# Editing a minibinder against a bacterial N-acetyltransferase

The surface this binder covers is a patch of a bacterial N-acetyltransferase where strands, a short loop and a helix meet, close to the end of the target chain. It offers a mix of nonpolar side chains, exposed backbone groups and charged residues.

Target sequence: MGKIIDNTIARRFEMDLEGQIVFANYRIDQNILFINYVESPPELRGTGAAGKLMEGIMGIAKERSYKVVPICSYAVSWIRRHEEYQSLLV

Starting binder, 88 residues: ESARDRFWARYTKRLRKLIRGLIRADIRRLRYGPEEKRPYYRRKLRQEAANLEDLRRELREAGEIDEEEDREIEALIREARRVIREYQ

This is the structural model for those sequences.
């Protein structure tokens, strides 16, 4: 699994996969992590890259004790399929 | 499982209200805000409209959206797209 970079200036989590960047725009408000949009470059579409990023983001949320609000449809669907992280939802 | 289904039904109801609010706010920011911020808010609005369209599609497939709300969401997405084109 690629390393996740927390780009706090751009407010996005980034993961470098094979020289391509998959990322998620976020906002943090009062220890709630809002996942606003998840984007995978065309070169990584169909490879599971966005899912790898989501798992890393939810791990970070656990480590940092954030609750999570998935806004984008991909993030909602992903968390719905991964029951182990649903306790983080607010 | 029934409790989970009720949770997700409530969650999606809150979510569509939230996204619609975000879209309306970013439309106002494009119309009345400074020109130098247009690329930022156009990108946000594009993302929000895509999010709402995806959610609308899922709700339609699940039979969880009535005709009136479906028309309102469609109109809002159309307005968002017009504003994105208009405020470059």
């Amino acid at each position: 699994m690629g390393k996740i970079i927390d780009n706090t200036i751009a407010r996005r989590f980034e993961m470098d996969l094979e020289g391509q960047i998959v990322f998620a725009n976020y906002r943090i408000d009062q220890n709630i992590l809002f996942i606003n949009y998840v984007e995978s470059p065309p070169e990584l579409r169909g490879t599971g890259a966005a899912g790898k990023l989501m798992e890393g983001i939810m791990g970070i949320a656990k480590e940092r004790s954030y609750k999570v609000v998935p806004i984008c449809s991909y993030a909602v669907s992903w968390i719905r399929r991964h029951e182990e992280y649903q306790s983080l939802l607010v | 499982e029934s409790a989970r289904d009720r949770f997700w039904a409530r969650y999606t109801k809150r979510l569509r209200k939230l996204i619609r609010g975000l879209i309306r706010a970013d439309i106002r920011r494009l119309r009345y805000g400074p020109e130098e911020k247009r690329p930022y808010y156009r990108r946000k609005l594009r993302q929000e409209a895509a999010n709402l369209e995806d959610l609308r599609r899922e709700l339609r497939e699940a039979g969880e959206i009535d005709e009136e709300e479906d028309r309102e969401i469609e109109a809002l997405i159309r307005e968002a797209r017009r504003v994105i084109r208009e405020y470059q």

All structures and outcomes here are computed rather than measured, so real binding may differ.

In the starting model, the binder's first helix lies against target P70, I71, R80, E83, Q86 and L89. Its second helix runs from target N25 and Y37 past C72 and S73 to S77. Each candidate makes one edit to the parent, meaning the best design so far, and is compared with it.

## L18N

Binder L18, on the first helix, rests against target I71 and is replaced by asparagine. The predicted effect is negative, and the starting design remains the parent.

The candidate cannot be placed reliably on the target. Asparagine is close to leucine in size but polar, so it probably makes a poor partner for the hydrocarbon side chain of an isoleucine.

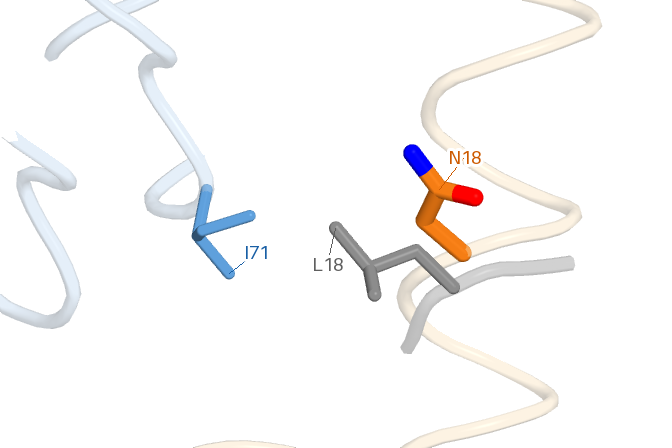
Binder edit L18N beside target I71, with the old side chain in gray, the new one in orange and the target in blue. Throughout, dashed lines are the polar contacts of just the one model drawn; only those that persist from model to model count as bonds in the text.

## Q47R

On the second helix, binder Q47 hydrogen bonds to target N25 and leans on target Y37. With arginine here, the candidate is a better predicted binder and becomes the parent.

Binder R47 stays against target Y37, hydrogen bonds to it and forms a salt bridge with target E39. Nearby, binder N51 trades the backbone of target N36 for that of I71 and S73, while binder I19 eases away from target I71. Arginine likely suits this spot because it can lie along an aromatic ring while bringing a positive charge to the neighboring acid.

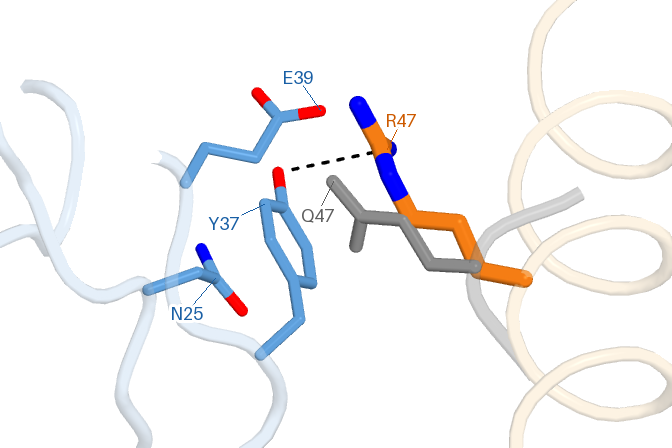
Binder edit Q47R with target N25, Y37 and E39.

## N51T

Threonine replaces binder N51, a second-helix residue that touches target C72 and hydrogen bonds to the backbone of target I71 and S73 and to the S73 side chain. The edit is predicted to weaken binding greatly and is dropped.

Binder T51 keeps those hydrogen bonding partners but sits against target I71 instead of C72. Binder L18 moves from target I71 to V69, binder R43 reaches target Y37 and E39, and binder E58 loses target S77. The shorter, branched side chain may satisfy its partners only by shifting the whole binder.

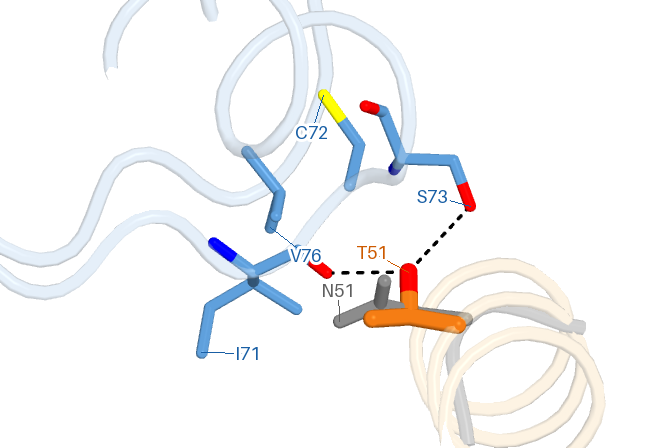
Binder edit N51T with target I71, C72, S73 and V76, the old binder laid onto the new pose.

## W8Q

Binder W8, on the first helix, nestles among target R80, Q86 and L89. Changing it to glutamine gives a much poorer predicted binder, so tryptophan stays.

No dependable arrangement of the complex emerges. The broad indole ring can cover both a leucine and the nonpolar stems of polar side chains, and glutamine probably offers too little surface for that.

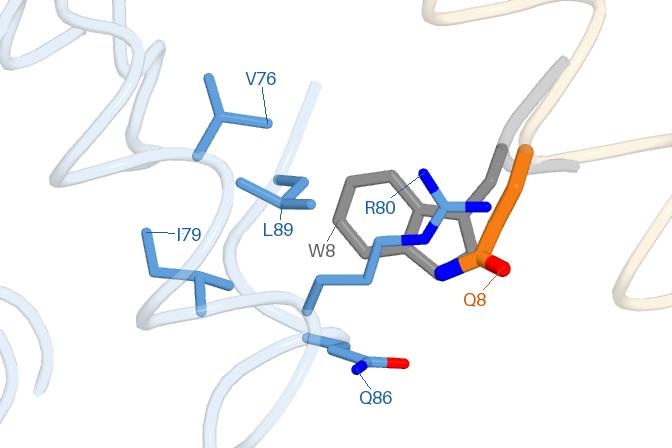
Binder edit W8Q, laid onto the parent's pose, with target V76, I79, R80, Q86 and L89.

## L15W

This candidate puts tryptophan in place of binder L15, a first-helix contact of target I71. The predicted effect is strongly negative, and the parent is unchanged.

The binder's position becomes uncertain. A plausible reading is that the space beside the target loop accommodates leucine but not a large, rigid ring, however hydrophobic.

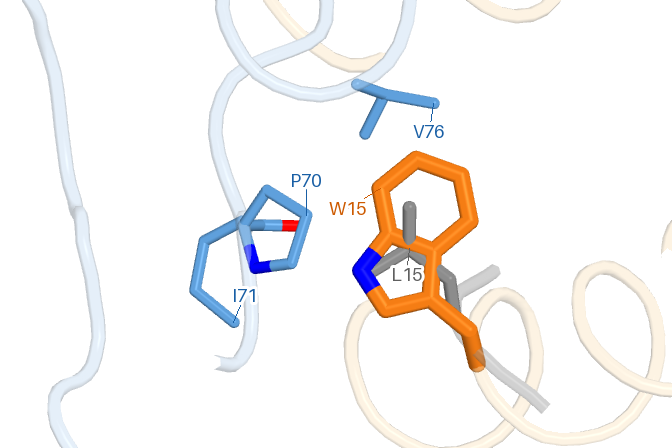
Binder edit L15W, laid onto the parent's pose, with target P70, I71 and V76.

## I19L

Binder I19, one turn further along, only grazes target I71 and is swapped for its isomer, leucine. Predicted binding weakens sharply, so the edit is discarded.

The leucine is just as marginal a contact, while binder L15 gains target V76 and binder D54 hydrogen bonds to target S73. These contacts do not explain the loss, though the different branching might disturb packing within the binder.

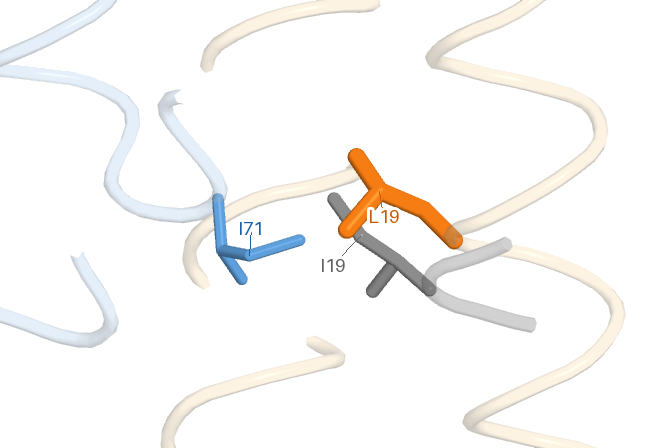
Binder edit I19L beside target I71.

## L55E

Glutamate replaces binder L55, which brushes target S73 from the second helix. The predicted effect is roughly neutral, and the parent keeps its leucine.

Binder E55 finds no lasting partner on the target. Around target I71, binder I19 gains contact, L18 loses it and N51 gives up a backbone hydrogen bond. Binder F7 also leaves target L89. The tolerance suggests that leucine contributes little here in this parent.

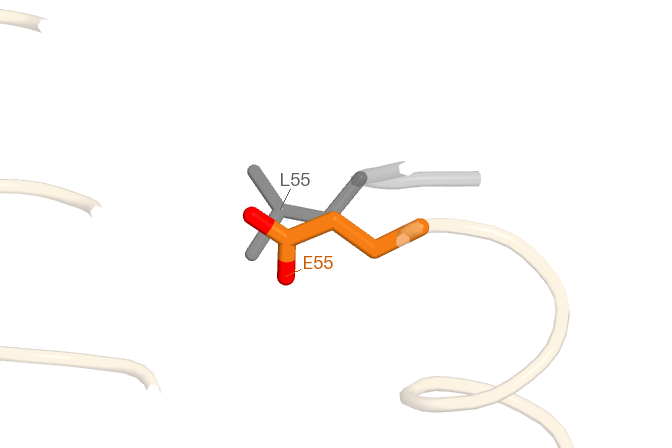
Binder edit L55E, with no target residue close enough to be drawn.

## Y11V

Binder Y11 lies against target P70 from the first helix. With valine in its place, the candidate is a far poorer predicted binder and is set aside.

There is no trustworthy docking to inspect. Aromatic rings often stack well on proline, and valine likely lacks both the reach and the flat face to do the same.

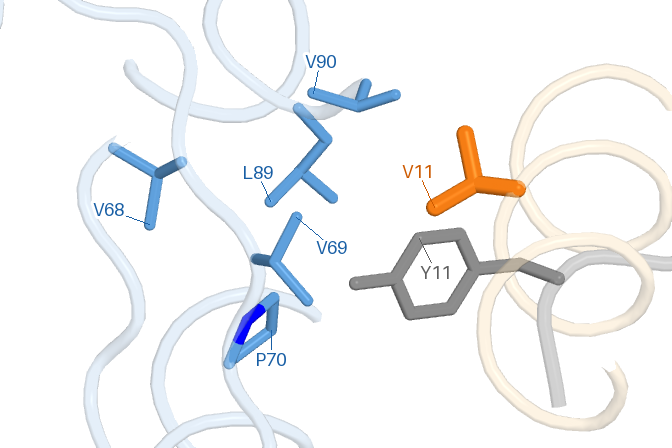
Binder edit Y11V with target V68, V69, P70, L89 and V90.

## W8Y

Here tyrosine takes the place of binder W8, the residue covering target R80, Q86 and L89. The predicted effect is large and negative, so tryptophan is retained.

As with glutamine, the binder has no well-defined placement. An aromatic ring alone seems insufficient, and the site probably favors the larger, less polar surface of tryptophan.

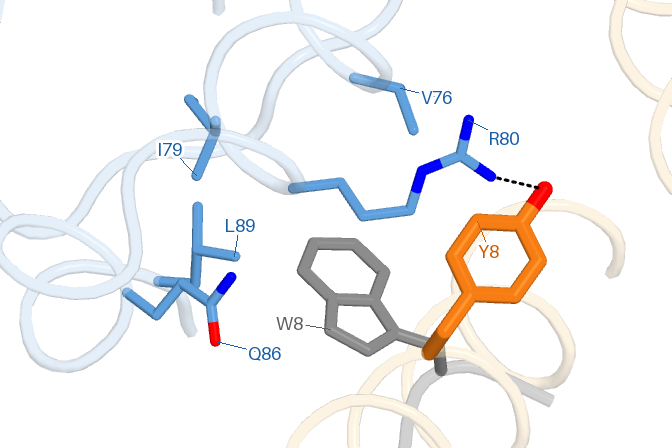
Binder edit W8Y with target V76, I79, R80, Q86 and L89.

## N51A

Alanine removes the amide with which binder N51 hydrogen bonds to target I71 and S73 alongside C72. This is predicted to weaken binding severely, and the edit is not kept.

The model cannot settle on a bound position. A methyl group can neither fill the same space nor bond to the loop, which may leave target backbone groups shielded from water without a partner.

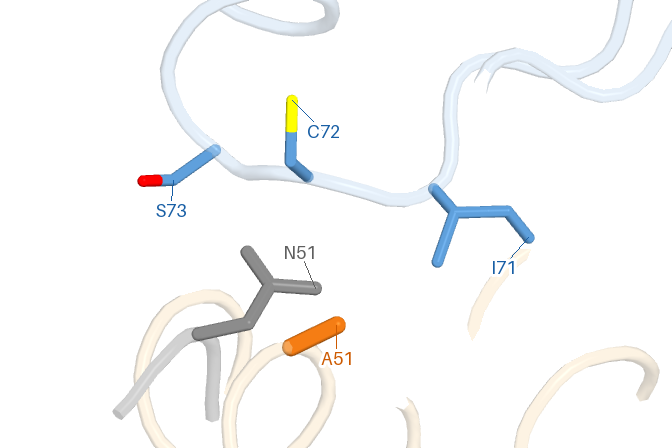
Binder edit N51A with target I71, C72 and S73.

## E48S

Binder E48, on the second helix, has no persistent contact with the target and is changed to serine. The result is a much poorer predicted binder, and glutamate stays.

Serine does not engage the target either, and binder D54 gains contact with target S73. The interface offers no clear explanation. Serine is a weaker helix former, so the cost may lie in the helix that carries binder R47 and N51.

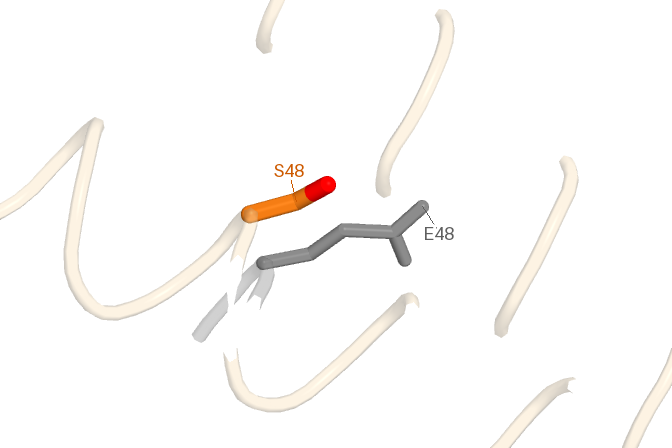
Binder edit E48S, with no target residue near enough to show.

## N51H

Histidine now replaces binder N51, with its hydrogen bonds to target I71 and S73 and its contact with C72. Predicted binding is about unchanged, and the parent keeps asparagine.

Binder H51 fits against target I71 and C72 and bonds to the backbone of target N36 instead. Binder W8 and L15 pick up target V76, and binder D54 bonds to target S73. Unlike threonine and alanine, histidine shares asparagine's flat polar group on an unbranched stem, which may matter more than the exact partners.

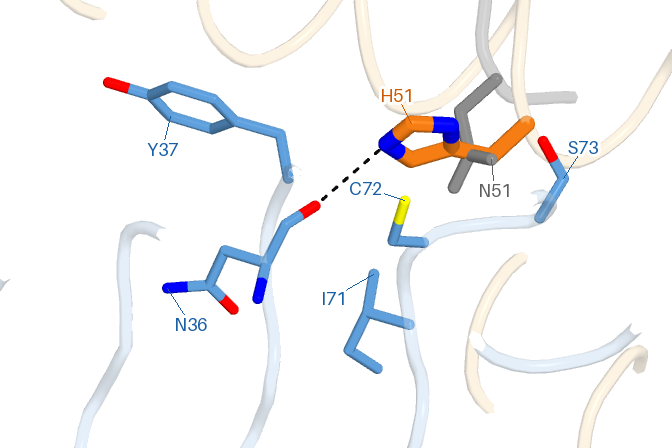
Binder edit N51H with target N36, Y37, I71, C72 and S73.

## R47E

Glutamate reverses the charge of binder R47, which engages target Y37 and pairs with target E39. The predicted effect is negative, so arginine remains.

The contacts resemble those of the original glutamine: binder E47 bonds to target N25 and touches Y37, and binder N51 returns from the backbone of target I71 and S73 to that of N36. This supports the idea that the salt bridge helps, perhaps partly by positioning the helix.

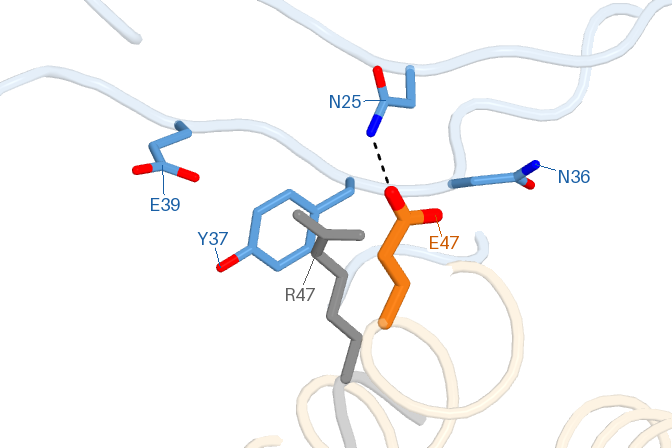
Binder edit R47E with target N25, N36, Y37 and E39.

## R47Y

The same binder arginine, partner to target Y37 and E39, becomes tyrosine. This candidate is a far poorer predicted binder and is not carried forward.

Binder Y47 still touches target Y37 and hydrogen bonds to E39, while binder R43 takes over the salt bridge. Binder D54 gains target S73, and binder E58 loses target S77. Because glutamate costs less, charge alone is unlikely to explain this, and the stiff ring may fit less well than a flexible chain.

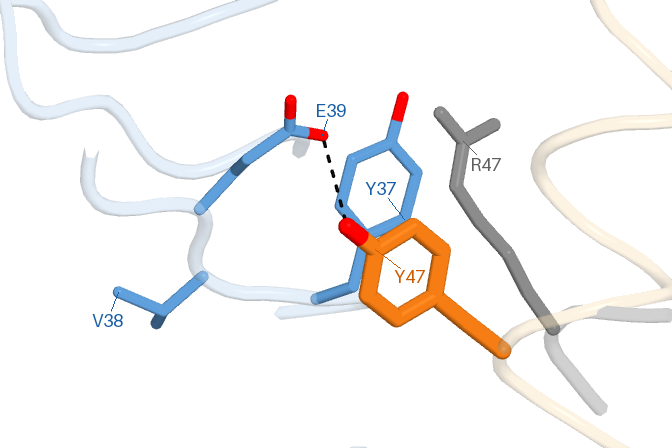
Binder edit R47Y with target Y37, V38 and E39.

## L59N

Binder L59, late in the second helix, makes no sustained contact with the target and is changed to asparagine. The edit is predicted to strengthen binding, and it joins Q47R in the parent.

Binder N59 also stays off the target. Elsewhere, binder D54 touches and hydrogen bonds to target S73, binder L55 meets target V76, and binder E58 releases target S77. The benefit is presumably indirect, perhaps a small resettling of the helix. The new hydrogen bond is a doubtful explanation by itself, since several poorer candidates have it too.

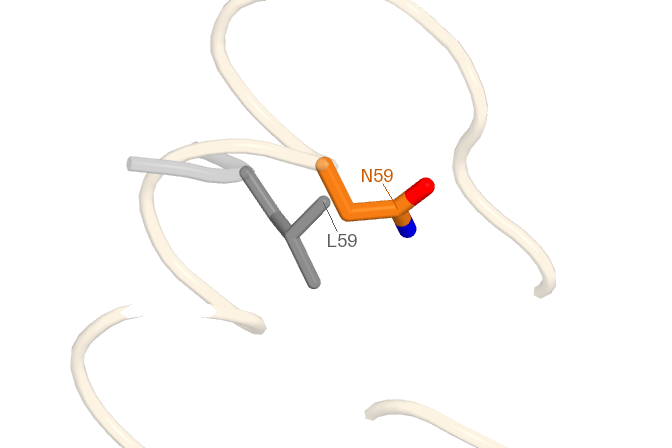
Binder edit L59N, with no target residue within drawing range.

## Y11E

In this parent, binder Y11 contacts target P70, L89 and V90 and hydrogen bonds to the V90 backbone. Substituting glutamate has a strongly negative predicted effect, and tyrosine is kept.

The modelled complex is too uncertain to yield contacts. A charge is probably unwelcome among these nonpolar residues, but nonpolar valine also fares badly, which points to the loss of the long aromatic side chain as the shared cause.

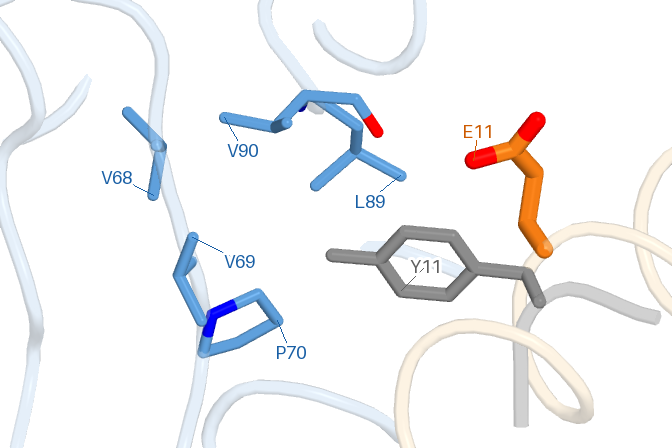
Binder edit Y11E with target V68, V69, P70, L89 and V90.

## L55W

Binder L55, now resting on target V76, is enlarged to tryptophan. The candidate is a better predicted binder, and the edit is kept.

Binder W55 covers target S73 and V76 and hydrogen bonds to the backbone of target I71. Binder I19 regains target I71, and binder E64, in a loop, forms a salt bridge with target R80. In exchange, binder F7, L22 and N51 lose their packing against target L89, I71 and C72, respectively. Indole likely suits this site because it combines a wide nonpolar face with an NH that can reach a backbone carbonyl.

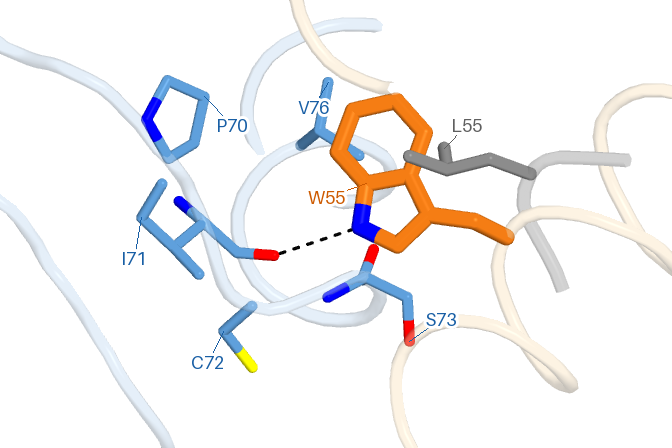
Binder edit L55W with target P70, I71, C72, S73 and V76.

## The final design: Q47R, L59N and L55W

The best design overall carries Q47R, L59N and L55W. It is a far better predicted binder than the start, and its interface is modelled with confidence.

Final sequence: ESARDRFWARYTKRLRKLIRGLIRADIRRLRYGPEEKRPYYRRKLRREAANLEDWRRENREAGEIDEEEDREIEALIREARRVIREYQ

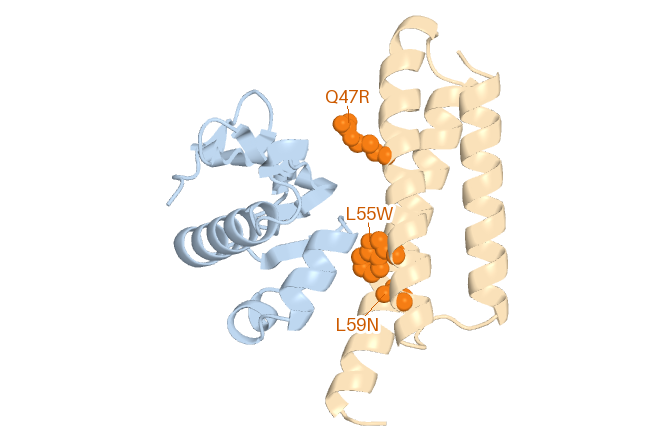
The whole final complex, with the target in pale blue, the binder in pale orange and the side chains from Q47R, L55W and L59N as orange spheres.

## What this target wants from a binder

On the binder's first helix, the predictions favor specific nonpolar shapes: tryptophan at 8 against target R80, Q86 and L89, tyrosine at 11 against target P70, L89 and V90, and the aliphatic binder residues L15, L18 and I19 near target I71.

On the second helix, they favor arginine at 47 for target Y37 and E39, asparagine at 51 for the target loop backbone, and tryptophan at 55 over target S73 and V76. Histidine does about as well at 51 in the parent where it is tried, and tryptophan at 55 is tested only alongside binder N59.

The predictions argue against shrinking the binder's aromatics at 8 and 11, adding bulk at 15, making 18 polar, giving up arginine at 47 or shortening 51. They also counsel care where the binder has little or no target contact, since I19L and E48S greatly weaken predicted binding while L59N strengthens it.